Student: The target is a dienelactone hydrolase domain-containing protein from Bacillales: MELKQNVEKCVILLHEIYGINQHIRYYADYFFQNGYDVYIPNLLGKDVPYSYENEEVAYHNFSQNIGFDTVLQQTKKLIRNVEQSYNQIQIVGFSIGATVGWLCSDEPSIQKVIGFYGSRIRQYIEIEPKAEVILLYGDKEKSFEPKELKKVLEQKSNVFIEIVEAEHGFADPFSSKYQEEITKQIIERYLL

The starting design is a 64-residue minibinder: MKTIKEFFFDYIKDNDDKESRKFLKFAREQYDGRPSDDVKENADFVKTLSDSEFFIAMRDFFPL

Structure prediction before any mutation:
Amino acid sequence: MELKQNVEKCVILLHEIYGINQHIRYYADYFFQNGYDVYIPNLLGKDVPYSYENEEVAYHNFSQNIGFDTVLQQTKKLIRNVEQSYNQIQIVGFSIGATVGWLCSDEPSIQKVIGFYGSRIRQYIEIEPKAEVILLYGDKEKSFEPKELKKVLEQKSNVFIEIVEAEHGFADPFSSKYQEEITKQIIERYLL
Amino acid sequence: MKTIKEFFFDYIKDNDDKESRKFLKFAREQYDGRPSDDVKENADFVKTLSDSEFFIAMRDFFPL
């Protein structure tokens, strides 16, 4: 999916296990209205996104049939295809998309990466970002401590982690976990 | 089609790793409150979980 308006800056939006849904379209419209061309690779290769009630099926499909290596190579190919057309390329990703954004943060053509609740980033701490990286975590993660990840990753140049009082999915306006005021502050502070 | 629980138990038949052992202990603690250092005891309990209960534990321990 692409939204173009003849500008020299773009954002690559990386979706969750559900695919390109209203959540991702909300952020696509936000960036487009704020003067960005918008690129949304279909990381699932499916036209119809999973509903939130089908979370288990979506989780299983990503884990067993797709995986991070496949979606990372697809995203890197997109970066190669667009990097000559833009002088500013930003990546914004959510959940699996945040992890893919992190894995792309050492690409020389990327200026900024913003990752929301990229839980698997903790498995890729060896990445040395060239981009400015901002990672957002809720403090209610059950299987790891965001504070410990912050201590490790902020030793790297250009990496900043903000931990907020929220659950995984807090930046999604269509989720029951949505934290509107927290999300508005993050958007104002970091996304533009 | 195999459920996520069936895939997991098929995987651990041939693969003995720390993350699988930790997951079994985590899942038993979540639903029984009595995790064990004996992997087999934890696995035997976790096999009794419904597919939905298993998925919730899996998602909570291995979030994406």

Where do they meet?

Tutor: All the structures and binding effects we discuss are computed, not measured. The binder's fourth helix lies against target Glu55, Glu56 and Tyr59 and reaches Lys142 and Ser143, while its first helix touches target His60. Its tail hydrogen-bonds to target Tyr59 and Arg120.

Student: What does Phe55Gly do in the binder's fourth helix?

Tutor: The mutant is predicted to bind worse than the start. Phe55 rests against target Glu55, Glu56 and Tyr59, whereas the glycine version has no reliable placement. Losing the ring probably costs both packing and helix stability.

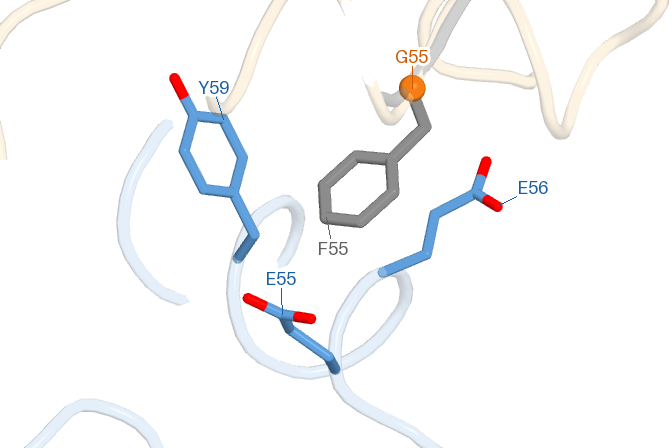
Phe55Gly is overlaid on the earlier pose, with the old side chain gray, the new residue orange, and target Glu55, Glu56 and Tyr59 blue. Throughout, dashed lines are the polar contacts of just the one model drawn; the text counts only contacts that most of the models share.

Student: And Phe55Trp?

Tutor: It is predicted to strengthen binding and becomes the running best. Tryptophan meets the same target residues, perhaps covering them more fully with its larger ring. Elsewhere, binder Met1 and Lys2 engage target His60 and binder Glu19 pairs with target Arg122, while binder Arg59 loses its salt bridge to target Glu55.

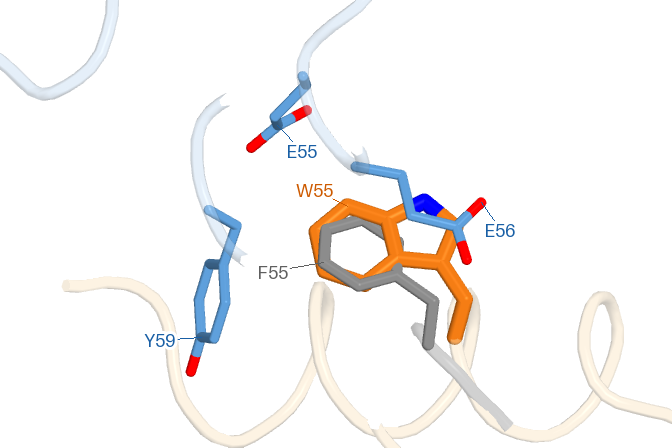
Phe55Trp is shown with target Glu55, Glu56 and Tyr59.

Student: What about Ile4Leu with Trp55Phe?

Tutor: The calculation disfavors the pair. In the first helix, Leu4 keeps isoleucine's contact with target His60 and adds Tyr59. Phe55 keeps tryptophan's neighbors, but the salt bridge to target Arg122 goes. The smaller ring is a plausible cause, though leucine's share is unknown.

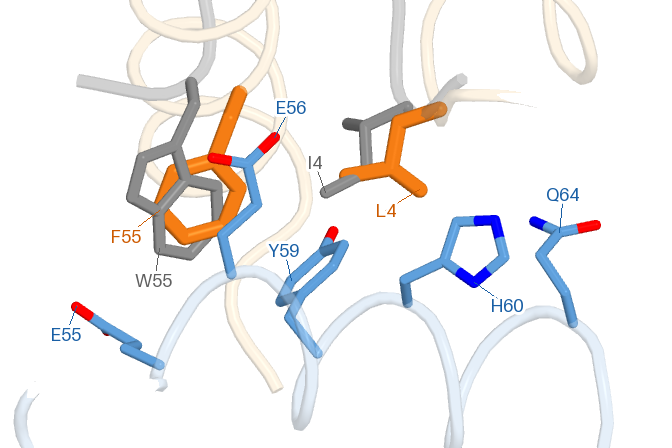
Ile4Leu and Trp55Phe appear with target Glu55, Glu56, Tyr59, His60 and Gln64.

Student: How does Met1Thr fare?

Tutor: Predicted binding is about the same, so the running best keeps methionine. Met1 touches target His60 and threonine finds no lasting partner, suggesting that this contact at the chain's tip matters little.

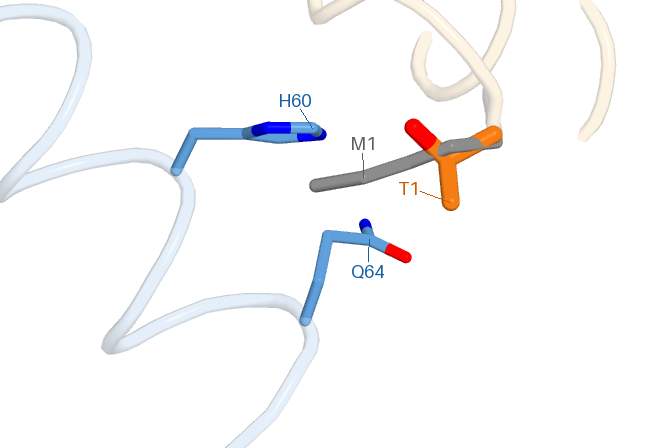
Met1Thr is shown with target His60 and Gln64.

Student: What happens with Phe7Ser and Glu19Gln?

Tutor: Together they are predicted to weaken binding. Phe7 in the first helix lies against target Gln64, while serine only grazes His60. In the second helix, neutral Gln19 gives up the salt bridge to target Arg122 and just brushes Gln123. Either loss could be responsible.

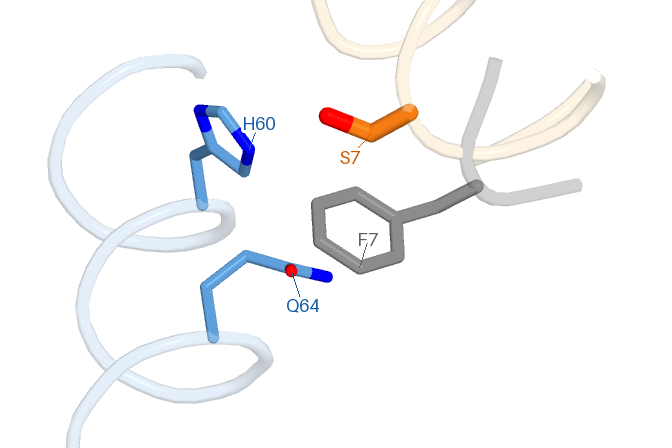
Phe7Ser is shown with target His60 and Gln64.

Student: And Lys2Arg?

Tutor: This mutant is predicted to bind worse. Lys2, ahead of the first helix, hydrogen-bonds through its backbone to target His60; with arginine, the binder's placement is uncertain. Arginine keeps both backbone and charge, so the contacts don't explain the result.

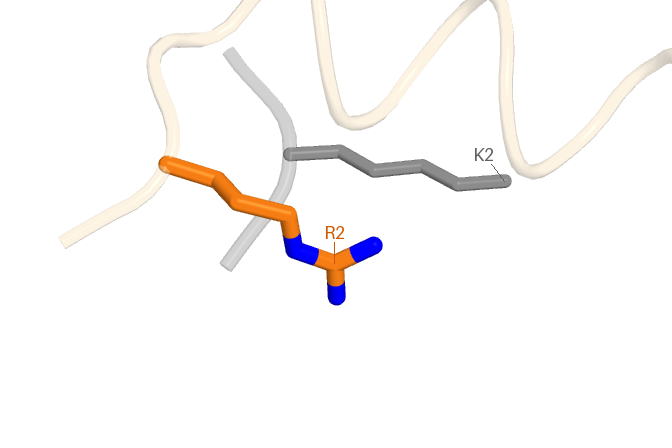
Lys2Arg is shown in close-up.

Student: What do Lys22Arg and Phe26Tyr do in the second helix?

Tutor: They are favored by the calculation and join Trp55 in the running best. Lys22 has no stable partner, but arginine, with its branched hydrogen-bond donor group, reaches the backbone of target Lys142 and Ser143. Tyr26 leans on Lys142 as phenylalanine does. The new bonds may explain the gain, but neither mutation is tested alone.

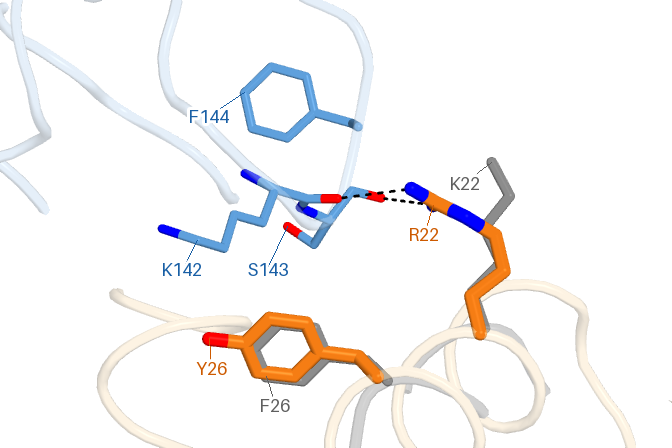
Lys22Arg and Phe26Tyr appear with target Lys142, Ser143 and Phe144.

Student: How about Phe7Leu with Trp55Phe?

Tutor: That combination is predicted to bind worse than the running best. Leu7 still touches target Gln64, and Phe55 retains tryptophan's partners. Binder Arg59 regains its salt bridge, but binder Phe62 loses its backbone hydrogen bond to target Arg120. This mutant alone cannot separate the two mutations.

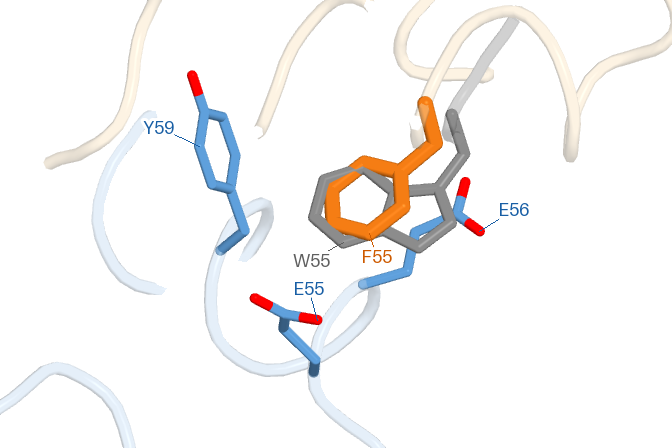
Trp55Phe is shown with target Glu55, Glu56 and Tyr59.

Student: What does Leu64Glu do at the tail?

Tutor: It is predicted to weaken binding greatly. Leu64 nestles among target Ile17, Tyr59, Phe62, Ile96 and Arg120, and with glutamate no dependable complex emerges. Burying a charge in this largely hydrophobic pocket is probably costly, even beside an arginine.

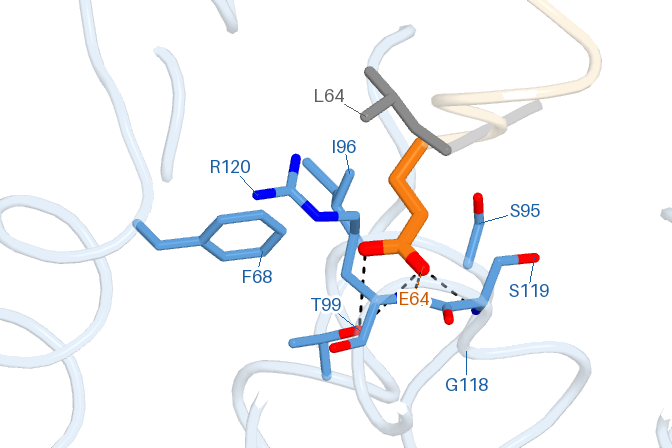
Leu64Glu is shown with target residues including Phe68, Ser95, Ile96 and Arg120.

Student: And Tyr26Phe with Trp55Phe?

Tutor: The calculation strongly disfavors them. Phe55 keeps the same neighbors, but Phe26 loses tyrosine's hold on target Lys142. Binder Arg22 also lets go of that loop, and binder Glu19 of target Arg122. The second helix seems to loosen, though the missing hydroxyl cannot be singled out as the cause.

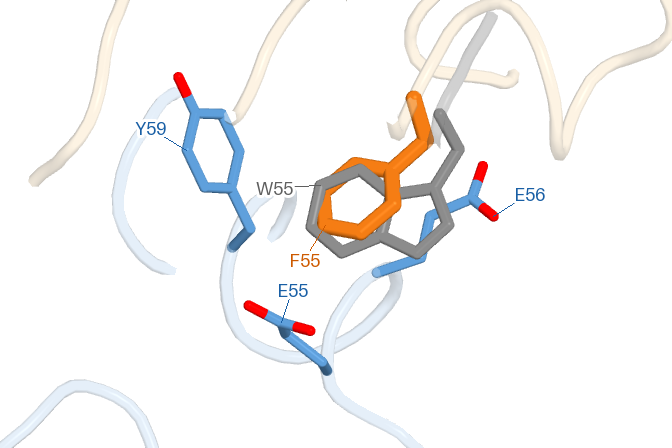
Trp55Phe appears beside target Glu55, Glu56 and Tyr59.

Student: What about Gln30Glu with Trp55Phe?

Tutor: The mutant is predicted to bind worse. Position 30, in the second helix, has no regular target partner either way, and position 55 keeps its neighbors. Binder Lys2, Glu19 and Arg22 lose bonds to target His60, Arg122 and Lys142, respectively, perhaps because the binder sits differently.

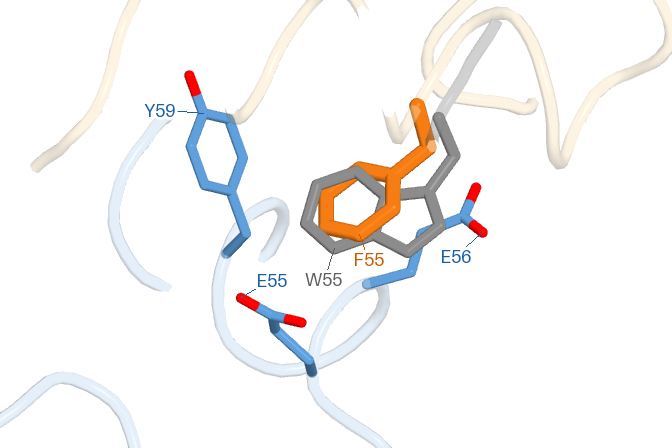
Target Glu55, Glu56 and Tyr59 are drawn around Trp55Phe.

Student: And Lys18Glu with Trp55Phe?

Tutor: This pair is also predicted to weaken binding. Neither residue at position 18, in the second helix, holds the target steadily. Phe55 covers the usual patch, but binder Phe62 and Leu64 lose contact with target Arg120. Every mutant restoring Phe55 is disfavored despite regaining Arg59's salt bridge, which agrees with Phe55Trp alone.

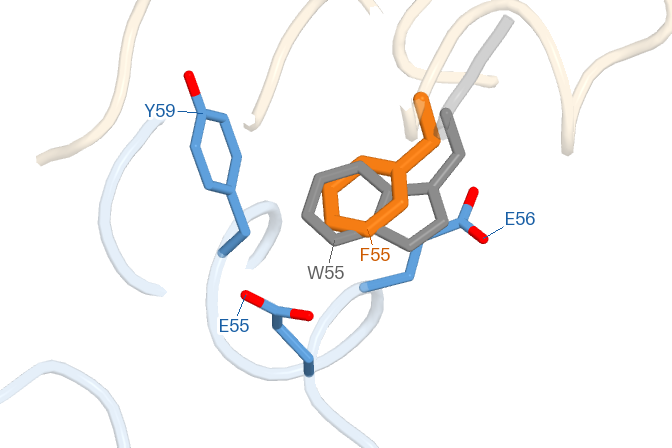
Trp55Phe is drawn with target Glu55, Glu56 and Tyr59.

Student: How does Tyr26Pro fare?

Tutor: It is predicted to bind far worse. The ring lying against target Lys142 is gone, and the binder cannot be placed with confidence. Proline lacks a backbone amide hydrogen, so it may also distort the helix carrying Glu19 and Arg22.

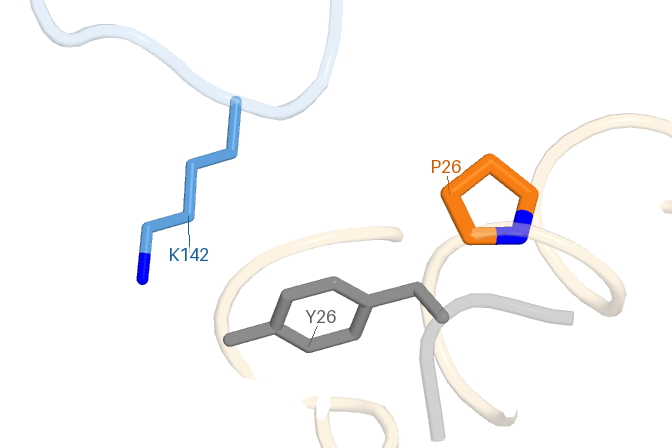
Tyr26Pro is shown with target Lys142.

Student: What do Met58Phe and Asp60Glu do in the fourth helix?

Tutor: They are predicted to strengthen binding, and both enter the running best. Phe58 replaces methionine against target Tyr59, possibly offering better aromatic packing. Asp60 only skims target Lys142, whereas the longer glutamate forms a salt bridge with target Lys177, despite approaching negatively charged Glu167. Binder Arg59 also pairs with target Glu55 again. Either mutation, or both, could supply the gain.

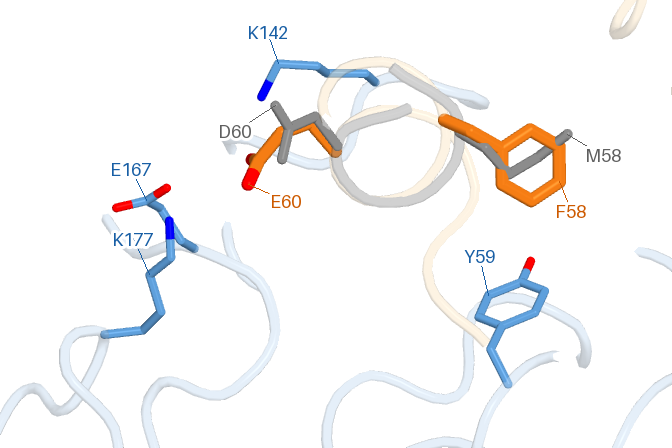
Met58Phe and Asp60Glu appear with target Tyr59, Lys142, Glu167 and Lys177.

Student: What about Phe7Leu by itself?

Tutor: The calculation favors it, and it is carried forward. Phe7 now touches target His60 and Gln64, while leucine touches only Gln64, so the contacts offer no clear reason. Its earlier pairing probably suffers from Trp55Phe, although the rest of the binder also differs.

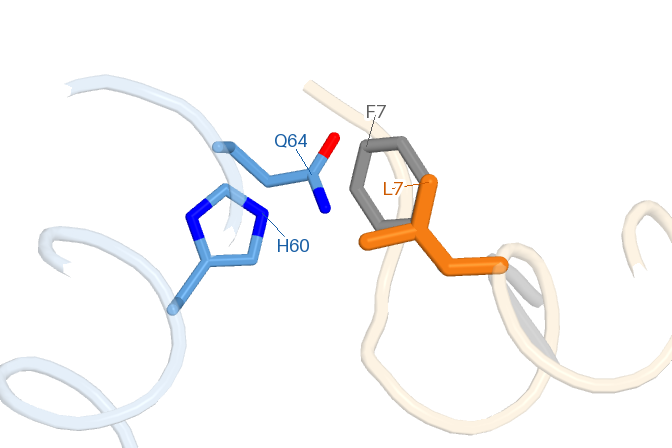
Phe7Leu is shown with target His60 and Gln64.

Student: And Phe61Lys?

Tutor: That mutant is predicted to bind much worse. Phe61, in the fourth helix, lies against target Lys142 and Ser143 and hydrogen-bonds to Ser143 through its backbone. Lysine scarcely reaches those residues or target Arg122, and binder Arg22 and Tyr26 lose the loop too. The ring probably helps seat this region, where another positive charge may be repelled.

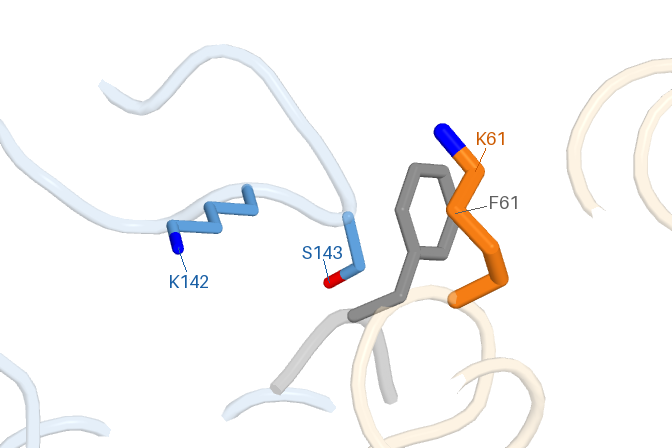
Phe61Lys is shown with target Lys142 and Ser143.

Student: Which design comes out best overall?

Tutor: The one carrying Phe7Leu, Lys22Arg, Phe26Tyr, Phe55Trp, Met58Phe and Asp60Glu. It is predicted to bind far better than the start, with a confidently modelled interface.

Its sequence is: MKTIKELFFDYIKDNDDKESRRFLKYAREQYDGRPSDDVKENADFVKTLSDSEFWIAFREFFPL

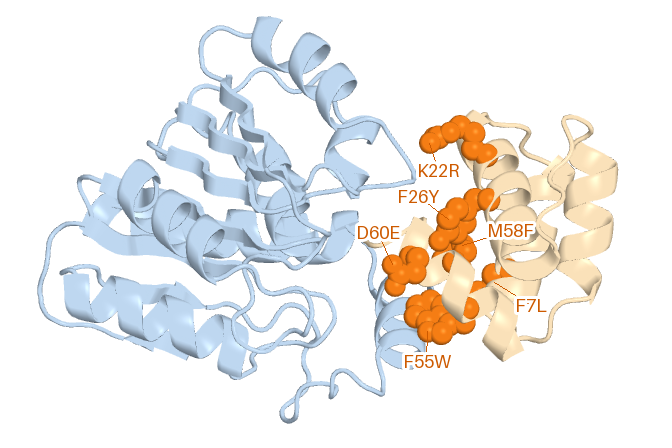
The final complex shows the target in pale blue and the binder in pale orange, with side chains that differ from the start as orange spheres.

Student: So what does this target want from a binder?

Tutor: The predictions favor hydrophobic anchors: Trp55 against target Glu55, Glu56 and Tyr59, Phe61 against the target's Lys142 and Ser143 loop, and Leu64 in the nonpolar pocket. They also prefer Leu7 beside target Gln64.

With support only from paired mutations, they favor binder Arg22 and Tyr26 on that same loop, aromatic Phe58 on target Tyr59, and acidic Glu19 and Glu60 opposite target Arg122 and Lys177.

They disfavor shrinking binder residue 55, putting lysine at 61 or glutamate at 64, placing proline at 26, and even the seemingly conservative swap of Lys2 for arginine.